Designing a Minibinder for SsrA-Binding Protein

This site on SsrA-binding protein from Bacillota asks one binder to match two different surfaces. One is a helix on which small alanines lie among charged side chains. The other is a patch of strands and loops that mixes hydrophobic, acidic and basic groups.

Target sequence: MKIVTVNKSASFEYFIEEKFEAGIVLEGAEVKSLRLGKASLSESFCLVERGEVFLKNMHIALYDKSGAFSTRDSRKDRKLLLHRQEIAKIAGKVNRSGYTLVPLKVYFKDALVKVEIALCRGKHTYDKKRSLAERDAKRAADREAKEYMQ

Starting binder, 81 residues: PTPAEQRAHKRYGDTQIRKVVQLVRLFVNGQITARQADSSAATLLIRAERQMRRMGMSRREIRKLRRFVERLMKRLRARYQ

Predicted structure:
Amino acid sequence: MKIVTVNKSASFEYFIEEKFEAGIVLEGAEVKSLRLGKASLSESFCLVERGEVFLKNMHIALYDKSGAFSTRDSRKDRKLLLHRQEIAKIAGKVNRSGYTLVPLKVYFKDALVKVEIALCRGKHTYDKKRSLAERDAKRAADREAKEYMQ
Amino acid sequence: PTPAEQRAHKRYGDTQIRKVVQLVRLFVNGQITARQADSSAATLLIRAERQMRRMGMSRREIRKLRRFVERLMKRLRARYQ
């Protein structure tokens, strides 16, 4: 097992409740970058979308044909590979308030890239003032979306 | 652009707006942080602008989307600093 990168803030921000090992769909150029350690899990998270789990915001530095790095698509969504039963469990829990799915580390297991992800809860206590600000932000987003679409 | 292209351009722009609004909802629900929402919105813009150019959408349409996303994320950041 060779670790490529670790989500350093995860244990600081969250209580980790359950961990899963996932595969990840990658292009060959992305695998090459991971072997060089050119990746970051900073600001990354996972979502369940249409019955699949996606890793959002993971940075992988991409080479072009000249060997220069490109920032284009470096943080694209990447599909994670999990057993159907694992996805169902995760989906059931992330639908509850306060649960989040975060990547903890990316590593090589033999020739395969794996991602350890975790079901977590935030360490910060509820704040009534923050909740009101969150509702205001949602209301503003909805209003501006209507204006844009009209 | 043809009427069919105009409809496709509007549909694409509206889809991107809904994705950004979803990021705010995930934040409000406690599923992501403000920083995670902001980073994901930035990534969405990069991809959306590239696709909008590929579809032949105007610079004005692209700028309209960029301004919407940036204004919304600026409000989000200001409420949690």

Every structure and every verdict on binding here is a computed prediction, with no measurement behind it. The binder's helices 1 and 3 lie against the target helix, while helix 2 and the loop before it meet the strands and loops. Each mutant is made from the baseline, the best design so far, and compared with it. Residues belong to the binder unless marked as the target's.

Q: Does the Q36G/R79V mutant show enhanced predicted affinity over the starting baseline?

A: No, predicted affinity is diminished. Q36, on helix 2, rests against target E43 and F45 and hydrogen-bonds to target S44 and N57, while R79, on helix 3, pairs with target D136. Glycine removes one side chain and valine neutralizes the other. The mutant cannot be placed reliably, so its contacts are unknown.

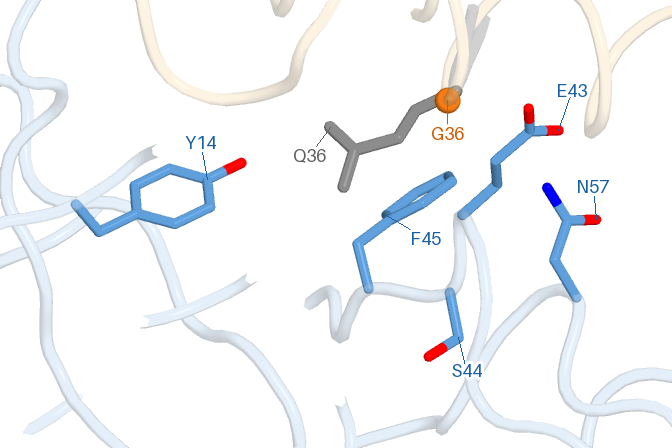
Q36G beside target E43, S44, F45 and N57, with the old side chain gray, the new residue orange and target residues blue. The close-ups each come from a single predicted structure, whose polar contacts are dashed; the description keeps to bonds found in a majority of the models.

Q: Is the R79F mutant predicted to bind less well than the baseline?

A: No, it is predicted to bind far better, and it becomes the baseline. The salt bridge to target D136 gives way to a ring lying against target R130, A133, E134 and A137, plus a backbone hydrogen bond to target R130. The small alanines probably leave room for a broad hydrophobic group, whose burial can be worth more than an exposed ion pair.

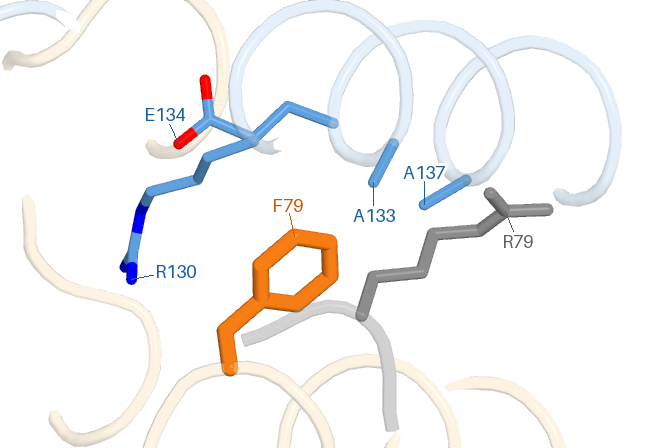
R79F beside target R130, A133, E134 and A137, with the old binder laid onto the new pose.

Q: Is the I17V/L72Q mutant a weaker or stronger partner in the model?

A: Weaker, the model suggests. On helix 1, valine keeps isoleucine's contacts with target A145, Y148 and M149. On helix 3, L72 only grazes target A141, whereas glutamine contacts it and hydrogen-bonds to target E144. F79, however, loses its backbone hydrogen bond. Partly burying a polar amide may cost more than it returns, though neither substitution is tested alone.

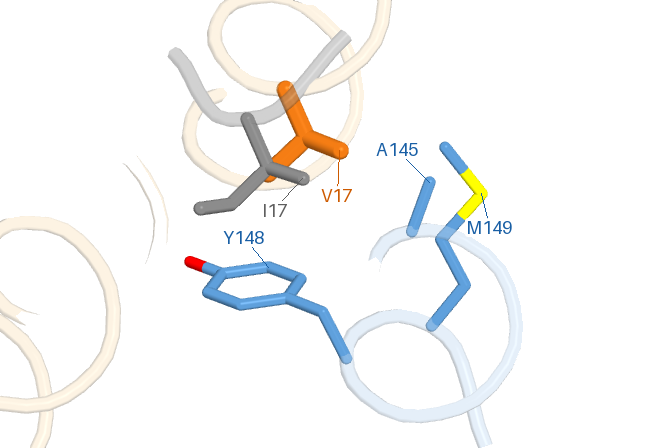
I17V beside target A145, Y148 and M149.

Q: Is predicted binding diminished in the V21M/G30A mutant?

A: No, it is predicted to be about the same, and the baseline stays. Methionine on helix 1 settles against target A141, D142 and A145, which valine hardly reaches, but R25 loses its salt bridge to target D142. In the loop, alanine loses glycine's faint touch on target T100. Gains and losses may cancel.

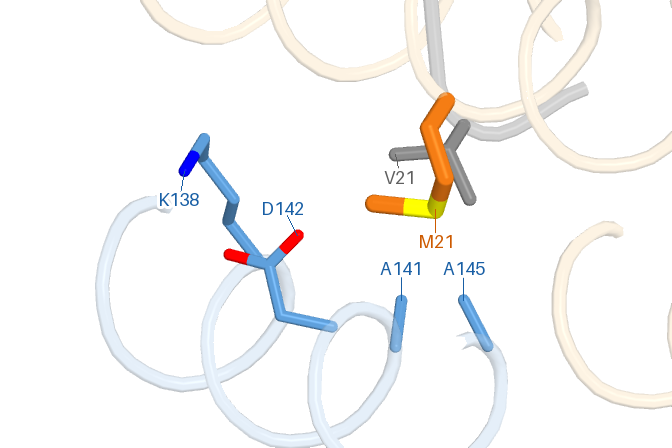
V21M beside target K138, A141, D142 and A145.

Q: Should I17L/R25M go into the affinity-maturation round?

A: No; it is predicted to undermine binding severely. Leucine meets the same target residues as I17, but F68 shifts from target E144 and A145 to target E147 and Y148. Methionine, also on helix 1, keeps R25's contact with target K138 but cannot pair with target D142. The previous mutant loses that bridge without net harm, so altered packing may contribute here.

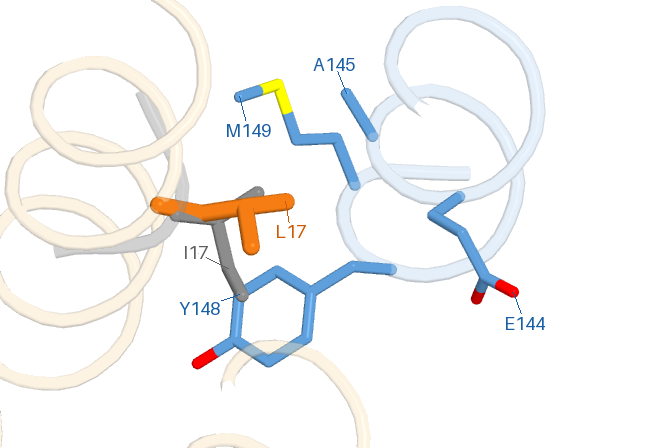
I17L beside target E144, A145, Y148 and M149.

Q: Would S40A be considered an affinity-maturing change?

A: No, predicted affinity stays about flat, and the baseline is unchanged. Serine and alanine at this helix 2 position both sit against target F45, so the hydroxyl appears dispensable.

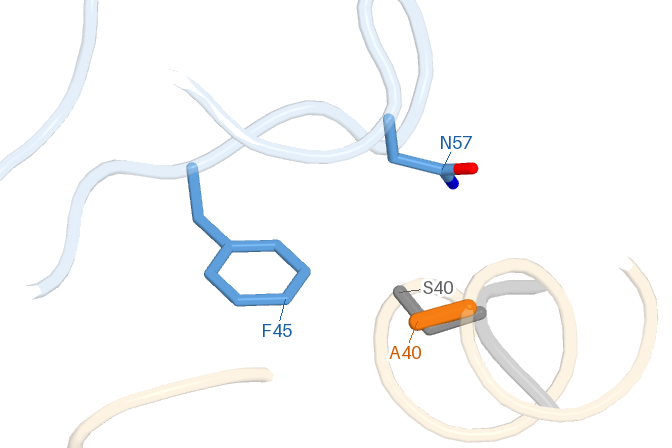
S40A beside target F45 and N57.

Q: Does the V28L mutant show enhanced predicted affinity over the baseline?

A: No, computed affinity is greatly diminished. V28, on helix 1, touches target E134. Leucine also reaches target A137, but V24 and R25 lose their contacts with target K138. The longer side chain probably wedges apart helices that already fit closely.

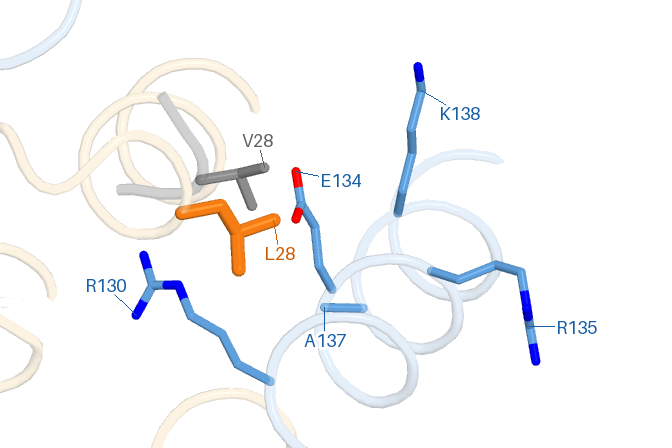
V28L beside target E134, A137 and K138.

Q: Is the L23W mutant expected to bind less well than the baseline?

A: Yes, less well by prediction. L23, on helix 1, just brushes target F45. Tryptophan finds no lasting contact, while S40 loses target F45 and T43 loses its hydrogen bond to target N57. The bulky ring may be unseating helix 2.

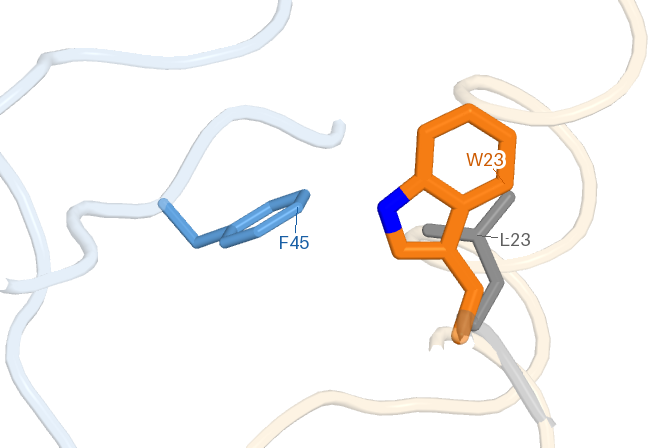
L23W beside target F45.

Q: Is the R18E/Q36D mutant modelled as a weaker or stronger partner?

A: Far weaker, the prediction says. In the baseline, R18 on helix 1 leans on target M149, and Q36 hydrogen-bonds to the backbone of target S44. Aspartate is shorter, lacks glutamine's hydrogen-bond donor and would bring negative charge near target E43. This is only a plausible cause, since the mutant yields no trustworthy structure and also reverses the charge at 18.

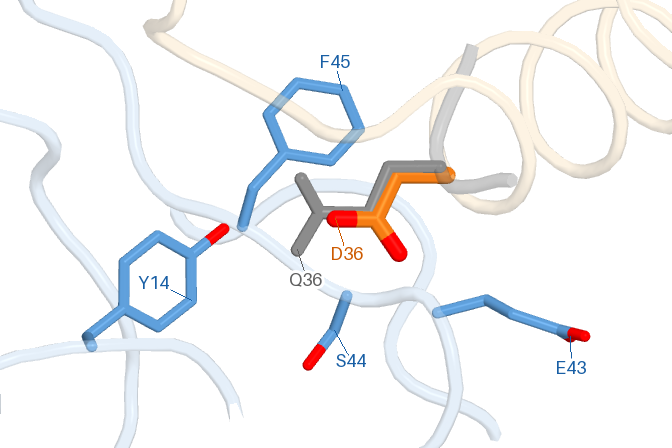
Q36D beside target Y14, E43, S44 and F45.

Q: Is computed binding diminished in the R71L/F79H mutant?

A: Yes, computed binding falls sharply. Leucine on helix 3 gives up R71's salt bridge to target E144 and makes no stable contact, and binder R75 loses its bridge to the same glutamate. Histidine, smaller and more polar than phenylalanine, keeps only target A133. Helix 3 seems to loosen in two places at once.

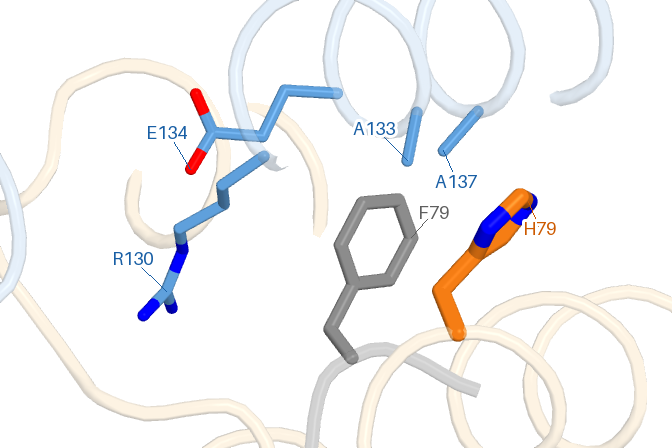
F79H beside target R130, A133, E134 and A137.

Q: Should R25I/R75K go into the affinity-maturation round?

A: No; it is expected to weaken binding greatly. Isoleucine still touches target K138, and lysine on helix 3 still touches target A140, but the salt bridges to target D142 and E144 both disappear. Lysine preserves the charge at 75, so that bridge may need arginine's reach and forked tip. The penalty cannot be divided between the two substitutions.

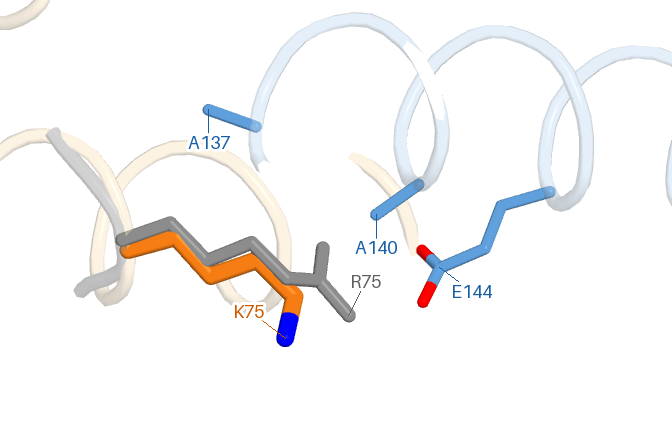
Binder R75K beside target A137, A140 and E144.

Q: Would F27R/Q36R be considered an affinity-maturing change?

A: No, it badly erodes predicted affinity. F27, on helix 1, lies against target E134, and Q36 fits against target E43, S44 and F45. Arginines might seem suited to those glutamates, but long charged chains may not fit either space. No dependable complex emerges, so contacts cannot settle the cause.

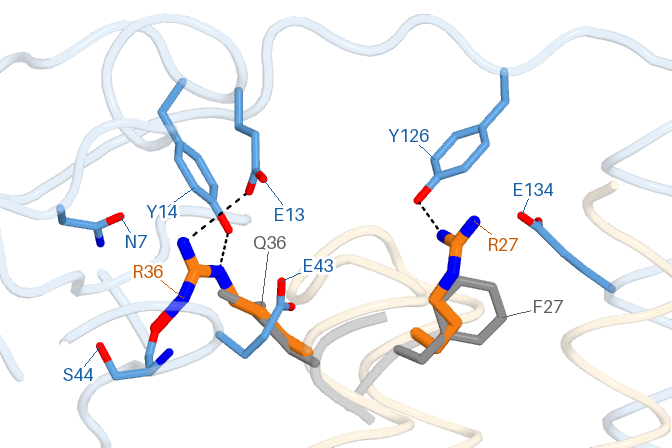
Q36R and F27R with target residues including E43, S44 and E134.

Q: Does the R18A/F27Y mutant show enhanced modelled affinity?

A: No, modelled affinity is much diminished. Alanine nearly loses R18's contact with target M149. Tyrosine stays against target E134 and adds a hydrogen bond to it, yet F79 loses its hold on target R130. Either the shortened side chain or the disturbance near F79 could outweigh the new bond.

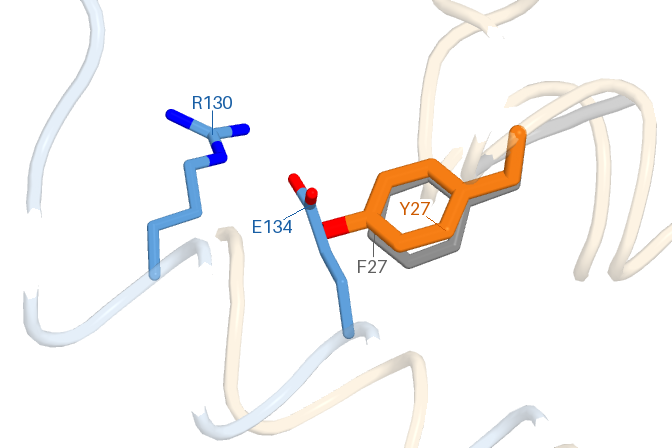
F27Y beside target R130 and E134.

Q: Is the Q22R/S40A mutant predicted to bind less well than the baseline?

A: No, it is predicted to bind better, and both substitutions join the baseline. Q22, on helix 1, has no regular partner, whereas arginine forms a salt bridge with target E49 despite the nearby positive charge of target K56. A40 keeps serine's contact with target F45. Because S40A alone changes little, Q22R is the likelier source of the gain.

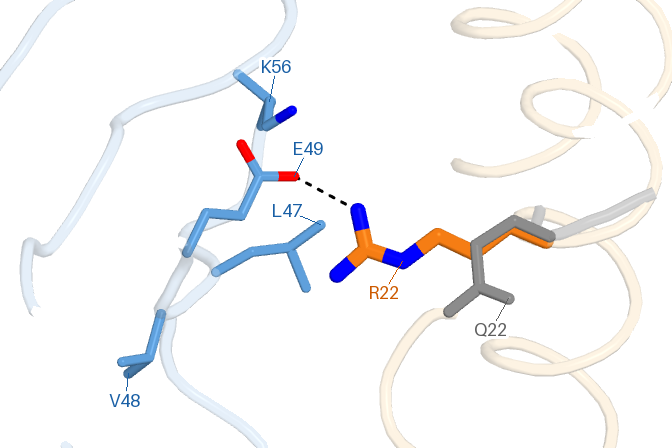
Q22R beside target L47, V48, E49 and K56.

Q: Is the G13A/K64R mutant a weaker or stronger partner by prediction?

A: Apparently neither in the model, so the baseline stands. Alanine on helix 1 firms up glycine's marginal contact with target Y148. Arginine on helix 3 touches that tyrosine and hydrogen-bonds to its backbone, just as lysine does. This end of the interface seems to tolerate such conservative changes.

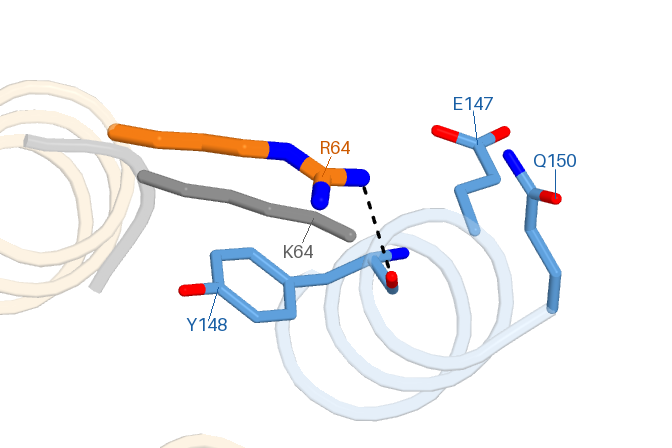
K64R beside target E147, Y148 and Q150.

Q: Is predicted binding diminished in the I17V/R22E mutant?

A: No, predicted binding is essentially undiminished, though the mutant is not carried forward. Valine retains I17's partners, and L65 gains contact with target Y148. Glutamate loses R22's bridge to target E49 and finds no replacement. Either the new packing compensates or that bridge matters less than it first appears.

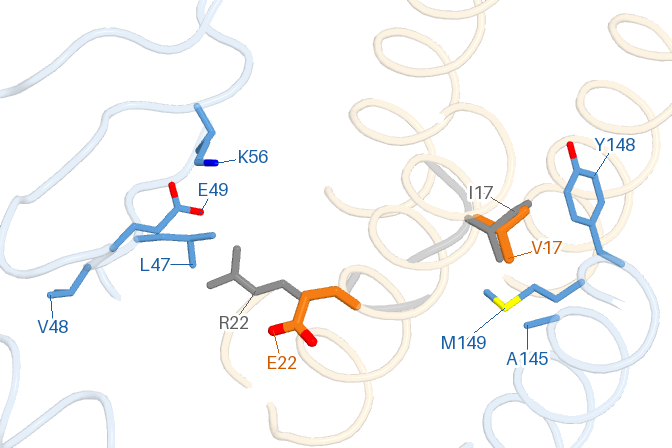
I17V and R22E with target residues including E49, K56, A145, Y148 and M149.

Q: Should I17V/S39R go into the affinity-maturation round?

A: Yes; it is predicted to boost binding, and it becomes the baseline. Valine again keeps the same partners. On helix 2, S39 touches target E43 and hydrogen-bonds to target N57, whereas arginine lies along target N57 and target R75, despite the latter's like charge. R22 and Q31 gain hydrogen bonds to the backbones of target V48 and V94, while T43 loses its bond to target N57. The binder may sit better on the strands, but neither substitution can be credited alone.

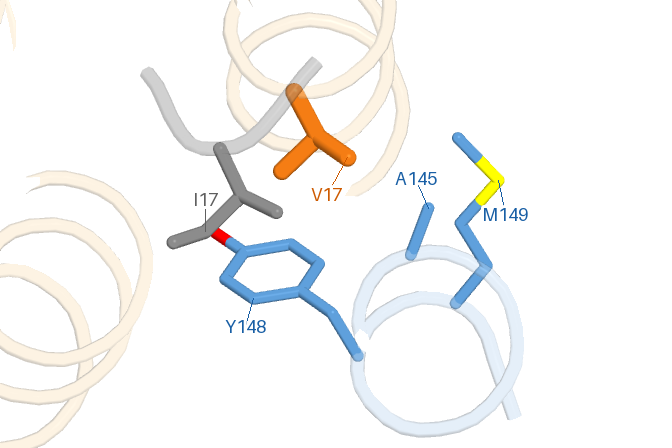
I17V beside target A145, Y148 and M149.

This last mutant is the best overall. It carries I17V, Q22R, S39R, S40A and R79F, and is predicted to bind far better than the start, with a confidently modelled interface.

Final sequence: PTPAEQRAHKRYGDTQVRKVVRLVRLFVNGQITARQADRAAATLLIRAERQMRRMGMSRREIRKLRRFVERLMKRLRAFYQ

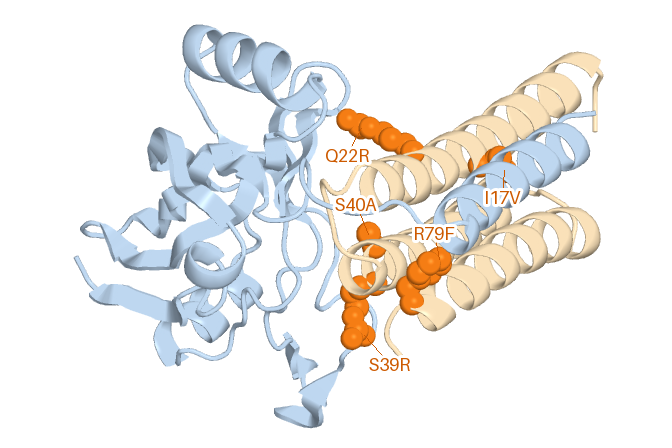
The final complex, with the target pale blue, the binder pale orange and side chains that differ from the start as orange spheres.

Along the target helix, the predictions favor close hydrophobic packing. The clearest preferences are phenylalanine at 79, over target A133 and A137, and a compact valine at 28. Isoleucine or valine suits position 17, against target A145, Y148 and M149. Keeping F27 and the arginines at 18, 25, 71 and 75 is also favored, although that evidence comes from paired substitutions.

On the strands and loops, the predictions favor glutamine at 36 to bond with the target backbone, a small residue at 40 against target F45 and, more tentatively, arginines at 22 and 39. They argue against extra bulk at 23 or 28, and against gaining one contact at the expense of the packing around it.